Our target was a LysR family transcriptional regulator from Gammaproteobacteria, with this sequence: MENYSRANTGIDLNLIPVFIEIVRCGSMAKASVRLEMSRPAVSLALKRFNQLFDEPLFIRKGLYLEPTKKALELTHSLEQLMADIHHNIGAVNAEAEMV

We started from this 88-residue minibinder: PVHLSDEEIDALFDEIIDLLENEYGISEEDDAEAFEGNGKNPTAVIAVYRRLIREKGDIKDEVYEKLVIFNSAFFGISADEVRAILAQ

Predicted starting complex, target first:
Amino acid sequence: MENYSRANTGIDLNLIPVFIEIVRCGSMAKASVRLEMSRPAVSLALKRFNQLFDEPLFIRKGLYLEPTKKALELTHSLEQLMADIHHNIGAVNAEAEMV
Amino acid sequence: PVHLSDEEIDALFDEIIDLLENEYGISEEDDAEAFEGNGKNPTAVIAVYRRLIREKGDIKDEVYEKLVIFNSAFFGISADEVRAILAQ
Repeated sequence: MENYSRANTGIDLNLIPVFIEIVRCGSMAKASVRLEMSRPAVSLALKRFNQLFDEPLFIRKGLYLEPTKKALELTHSLEQLMADIHHNIGAVNAEAEMV
Repeated sequence: PVHLSDEEIDALFDEIIDLLENEYGISEEDDAEAFEGNGKNPTAVIAVYRRLIREKGDIKDEVYEKLVIFNSAFFGISADEVRAILAQ
């Protein structure tokens, strides 16, 4: 039974790095390569991530898929959260080593 | 190989996803679950598309042509190589 992978919170945390990488690359095709994920998997992850919000995080303009202002702000917040998660995991591991 | 910009590849993929849902009822979840993290292997990826579509019916010409162009551009292989894999 996998407590962290269950949708007990309703959020798949694996979606966050995918969203961040798409914003960073400016392209799902590039993000797919960098993440070593299939293109369909990247597309599904973004679709699922968008479903957490009341409005789209990207707007299509011709050939380009542009992040909204909210998507850019969210990226900055999520990068900080991911850094905090990694820090807290490291802190737990350091305490376990002391015990 | 067909040459497309990253933006053209992304737009083409969006068209393919819409067609798969509208013409075959293939959801993005079904699509993504069929891959096993083999996003770098053109033969495996193209075979997944072939299988998913054939389970629903014949491959329509518009879908076939878009899959050929997309996979050629995305993987950097010739259109004829993609056609050969789709024909298997």

The site centred on the target's R39 and P40. To one side lay its S27, M28, A29 and S32, to the other S43, L44 and K47, and farther out R60, L63 and Y64. The binder met this surface with helices 1, 2 and 4. Every structure and every effect on binding you'll meet here was computed, not measured.

## F70D and F74M

We begin in helix 4, with F70D and F74M. Both phenylalanines had leaned on the target's R39, and F74 also touched its A29. For this mutant, we'd expect far weaker binding than the starting design's. No reliable bound arrangement emerged. Losing both rings may have disturbed the interface or the binder's own packing.

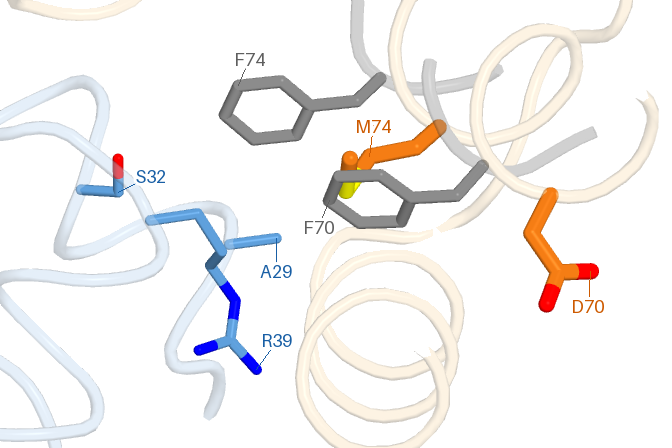
F70D and F74M overlaid on the earlier design's pose, with old side chains gray, new ones orange, and target A29, S32 and R39 blue. Throughout, dashed lines are the polar contacts of just the one model drawn; the discussion ignores those that don't recur across predictions.

## D10Y and G39Q

Next came D10Y and G39Q. In helix 1, D10 had hydrogen-bonded to the target's S27 and the backbone of its M28 and A29, while pairing with its R39. The binder's loop residue G39 only grazed target S38. The predicted outcome was a decline in binding, with the binder's placement uncertain. A bulky, neutral tyrosine probably couldn't reproduce that compact polar network, though G39Q may also have mattered.

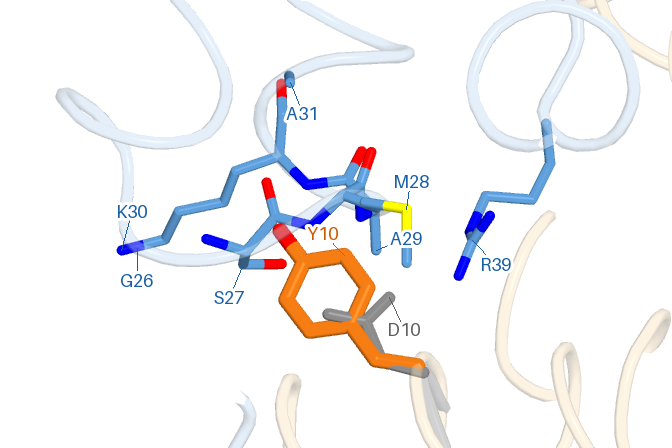
D10Y overlaid on the earlier pose, near target S27, M28, A29 and R39.

## F13Y and K60D

This mutant combined F13Y and K60D. F13, in helix 1, had rested against the target's R39, P40 and S43, while the binder's K60 sat in a loop without a steady partner. The pair did essentially nothing to predicted binding. Tyrosine kept the same neighbours, suggesting that either ring fitted.

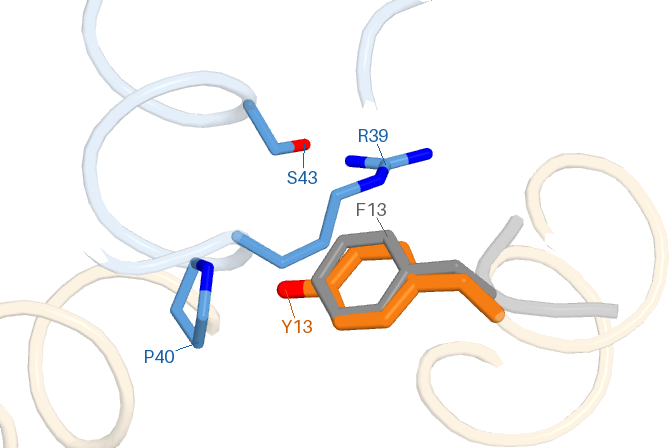
F13Y beside target R39, P40 and S43.

## F35M

Now to helix 2, where F35M replaced a ring lying against the target's S38 and P40. The computed verdict was strongly stabilizing for binding, and this became the best design so far. Methionine touched P40 and gained no new partner, so the contacts don't explain the gain. Perhaps a flexible chain settled against the rigid proline more easily.

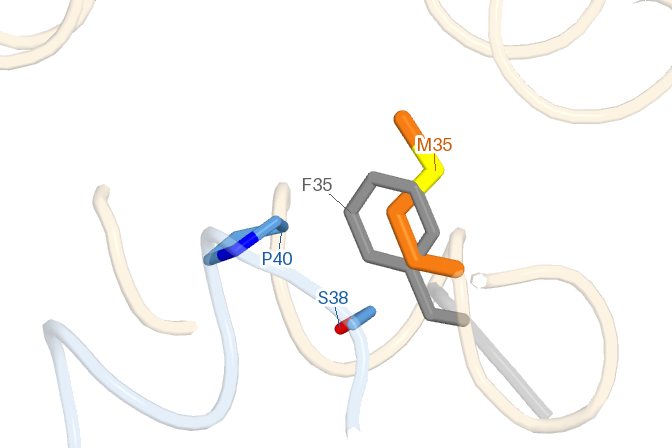
F35M beside target S38 and P40.

## F13Y and R50K

With M35 in place, F13Y was paired with R50K. F13 had met the target's R39, P40 and S43; R50, in helix 3, had no lasting target contact. We'd expect binding on par with the best design so far. Y13 held R39 and P40 but let go of S43, a contact that seemed dispensable.

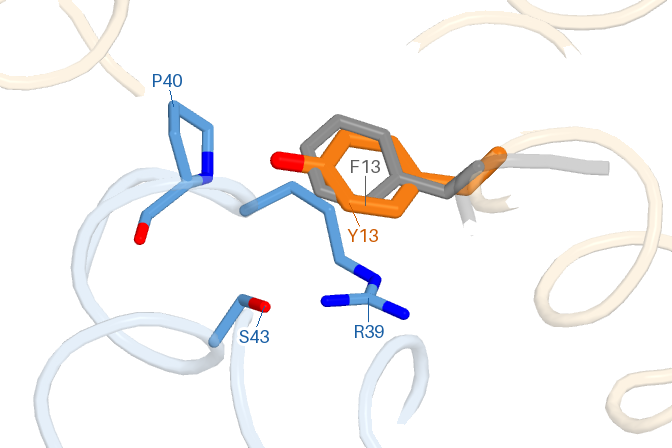
F13Y with target R39, P40 and S43.

## K40V

K40V changed a binder loop lysine that only brushed the target's E36. The modelled result was no change in binding. Valine settled against E36, and the binder's F74 picked up target S32, but these additions were apparently too minor to matter. The lysine stayed.

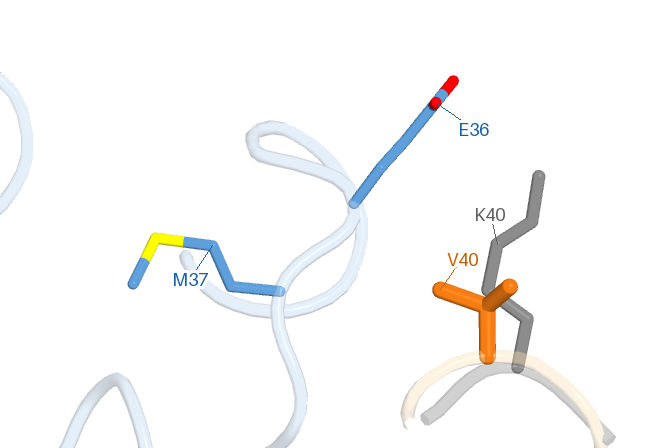
K40V near target E36 and M37.

## A11Y and E28Y

Here two tyrosines went in, A11Y and E28Y. A11, in helix 1, had scarcely reached the target's R60 and L63. E28, in helix 2, had made a hydrogen bond to target S43 and a salt bridge to K47. Together the replacements reduced predicted binding.

Y11 leaned on target L63, while Y28 touched P40 and still bonded to S43. Losing the charge at binder position 28 may have hurt, even though the binder's E29 took up K47, but neither replacement was tested alone.

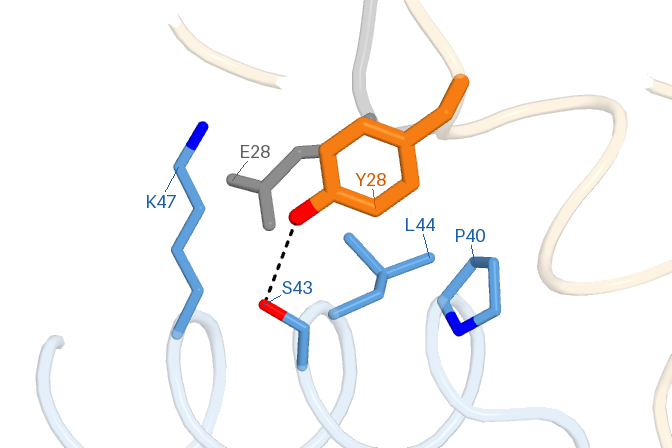
E28Y among target P40, S43, L44 and K47.

## F13Y and V63T

F13Y returned, this time with V63T. F13 had covered the target's R39, P40 and S43, and V63, in helix 4, had no steady target partner. The prediction was neutral for binding. Y13 retained R39 and P40. The binder's F70 slipped off R39, hinting that this contact contributed little.

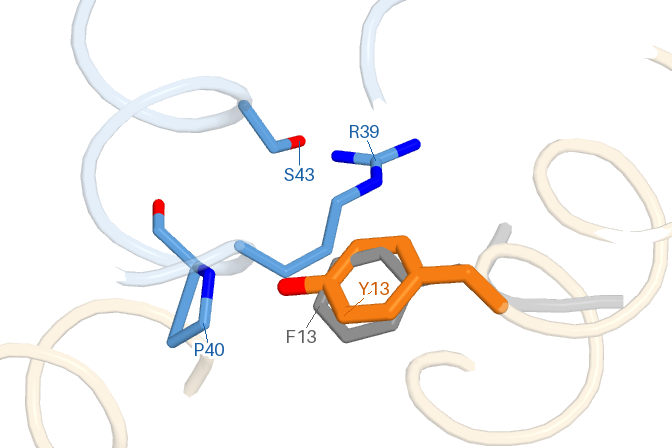
F13Y facing target R39, P40 and S43.

## F13Y and F74W

What about F13Y with F74W? Both original rings had touched the target's R39, with F13 also on its P40 and S43, and F74 on its A29. For this mutant, we'd expect weaker binding than the best design so far. All those contacts survived, and tryptophan added target S32, so they offered no explanation. Its double ring may have been an awkward fit.

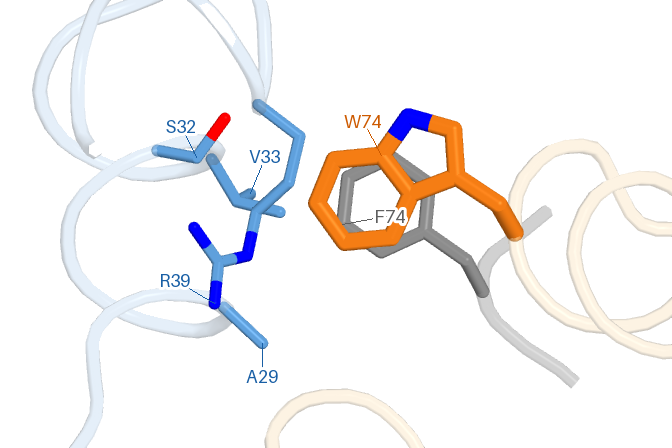
F74W beside target A29, S32, V33 and R39.

## F13E and D31W

F13E and D31W altered two neighbours of the target's P40. D31 had touched it from helix 2, and F13 also reached target R39 and S43. The outcome was a steep decline in predicted binding, without a trustworthy model of the complex. Glutamate may have put a charge where a ring was needed, or tryptophan may have crowded the proline.

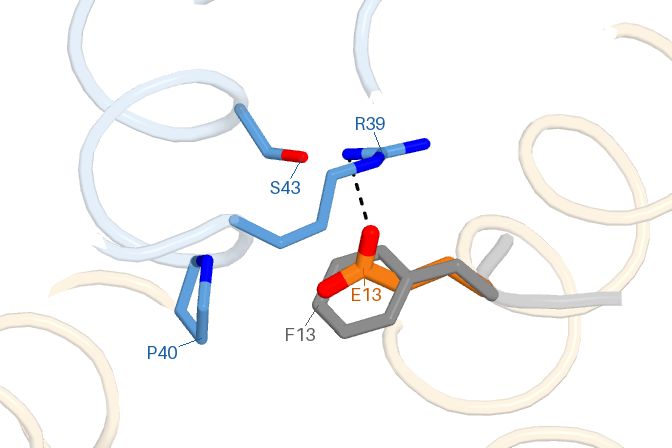
F13E overlaid on the earlier pose, with target R39, P40 and S43.

## E28Y and Y49V

This mutant joined E28Y to Y49V. E28 had held the target's S43 and K47, while Y49, in helix 3, just skimmed its P40. The pair sharply reduced computed binding, and the binder had no dependable position. Beyond the loss of glutamate's charge, shrinking Y49 could have loosened the binder's fold.

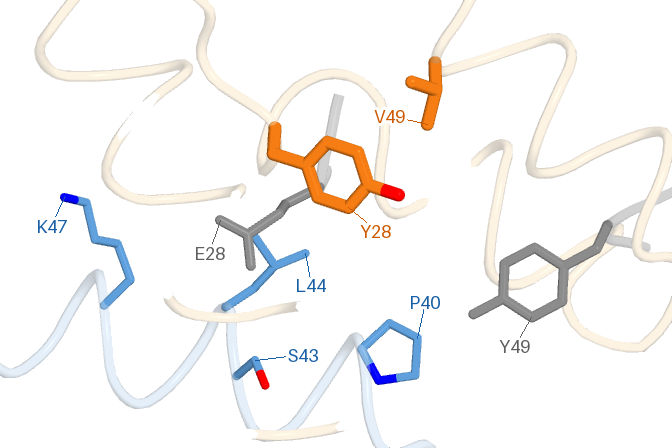
E28Y and Y49V overlaid on the earlier pose, near target P40, S43, L44 and K47.

## F13Y and F74Y

Now consider F13Y with F74Y. F13 had lain against the target's R39, P40 and S43, and F74 against its A29 and R39. The modelled verdict was stabilizing for binding, and both replacements joined M35 in the best design so far.

Y13 touched R39 and P40. Y74 kept its old partners, reached target V33 and hydrogen-bonded to target S32. This mutant differed from the one carrying F74W only at position 74, so tyrosine outperformed tryptophan there. It likely did so by adding a well-placed hydroxyl without much extra bulk.

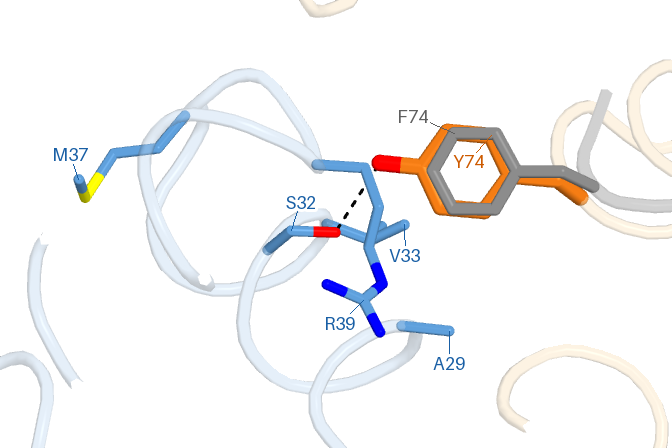
F74Y among target A29, S32, V33, M37 and R39.

## E28Y and K40E

Next were E28Y and K40E. E28 had engaged the target's P40, S43 and K47, and the binder's K40 by now formed a salt bridge with target E36. We'd expect much weaker binding than the best design so far. No convincing complex was found. Plausibly, both salt bridges went and the new glutamate repelled E36.

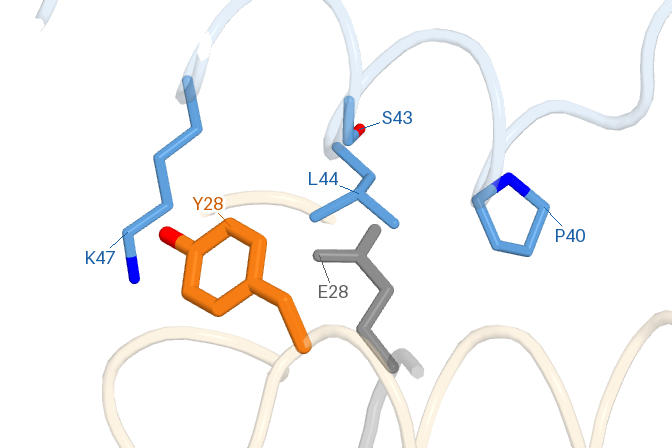
E28Y overlaid on the earlier pose, beside target P40, S43, L44 and K47.

## E7H and D31L

E7H and D31L replaced two acidic residues. E7, in helix 1, had rested on the target's L63 and Y64, and D31 on its P40. The predicted outcome was an improvement in binding, and both were carried forward. Histidine and leucine kept exactly those partners. These largely nonpolar surfaces probably preferred uncharged neighbours, though we can't divide the credit.

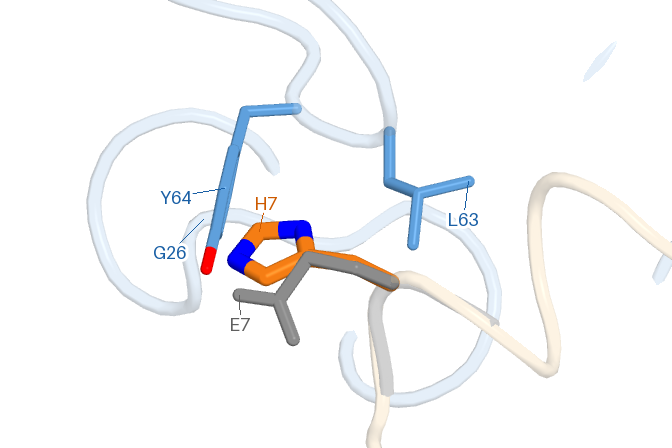
E7H near target G26, L63 and Y64.

## A32E

Back in helix 2, A32E lengthened a side chain that had touched the target's P40. It did essentially nothing to modelled binding, so alanine stayed. Glutamate hydrogen-bonded to target S38 and met A41 and L44, but the binder's Y13 and E28 lost P40, and its M35 lost S38. Gains and losses may have cancelled.

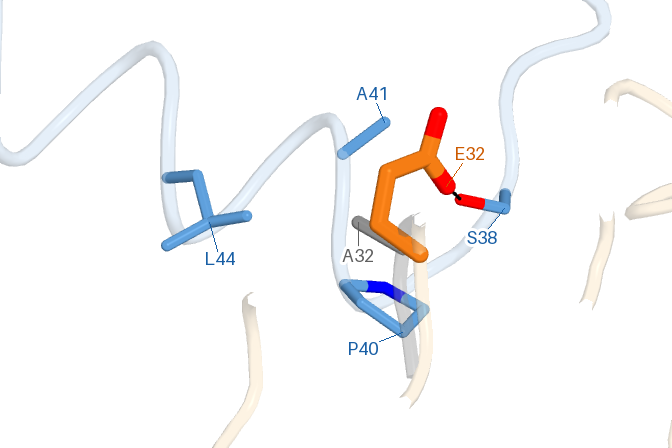
A32E among target S38, P40, A41 and L44.

## Y13W and Y74E

Y13W and Y74E revisited the two rings on the target's R39. Y13 had also touched its P40, and Y74 its A29, S32 and V33. The computed verdict was destabilizing for binding. W13 kept both partners, but E74 hardly reached the target, and the binder's D10 lost its hydrogen bond to target S27. A charge near R39 seemed a poor substitute for a ring, although tryptophan may have shared the blame.

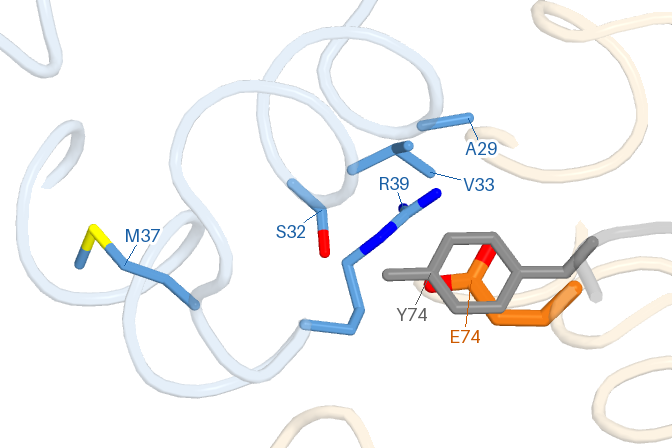
Y74E with target A29, S32, V33, M37 and R39.

## E33N

E33N changed a helix 2 residue with no consistent target contact. We'd expect this mutant to bind about as well as the best design so far. Asparagine found no steady partner either, which probably explains the result.

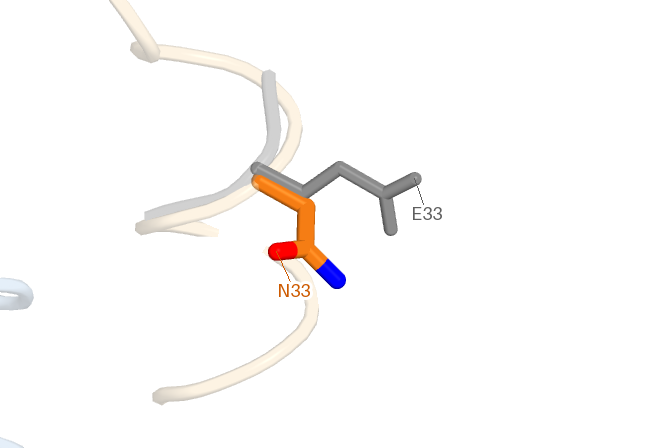
E33N, with no target residue close enough to be drawn.

## What this target wants

The best design overall carried E7H, F13Y, D31L, F35M and F74Y, and was predicted to bind far better than the start, with a confidently modelled interface. Here is its sequence: PVHLSDHEIDALYDEIIDLLENEYGISEEDLAEAMEGNGKNPTAVIAVYRRLIREKGDIKDEVYEKLVIFNSAYFGISADEVRAILAQ

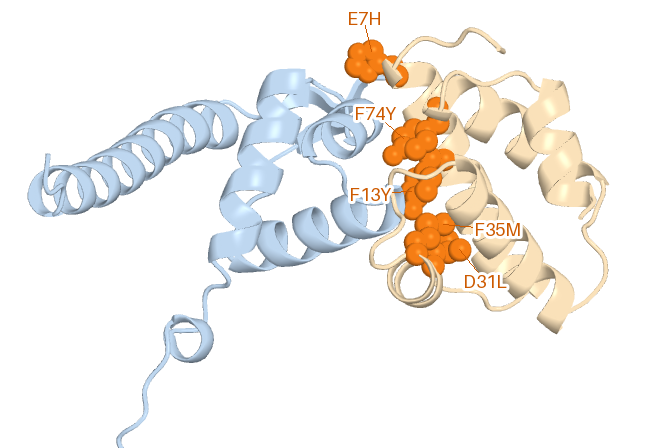
The final complex, with the target pale blue, the binder pale orange and side chains that differ from the start as orange spheres.

So what did the predictions favor? Around the target's P40, they favored methionine over phenylalanine at binder position 35, the clearest single gain, and accepted phenylalanine or tyrosine at 13. At 74 they favored tyrosine, covering target A29, V33 and R39 while bonding to S32. Histidine at 7 and leucine at 31 were favored as a pair, both facing largely nonpolar surfaces.

The favored design also kept its acidic anchors: D10 at the target's S27 to A29 and R39, E28 at its S43 and K47, and the untested D14 at its R60.

The warnings all came from paired replacements, so take them with some caution. The predictions argued against tyrosine at binder position 10 or 28, acids in place of the rings at 13, 70 or 74, and tryptophan at 74. Extra contacts alone were no guarantee of stronger predicted binding.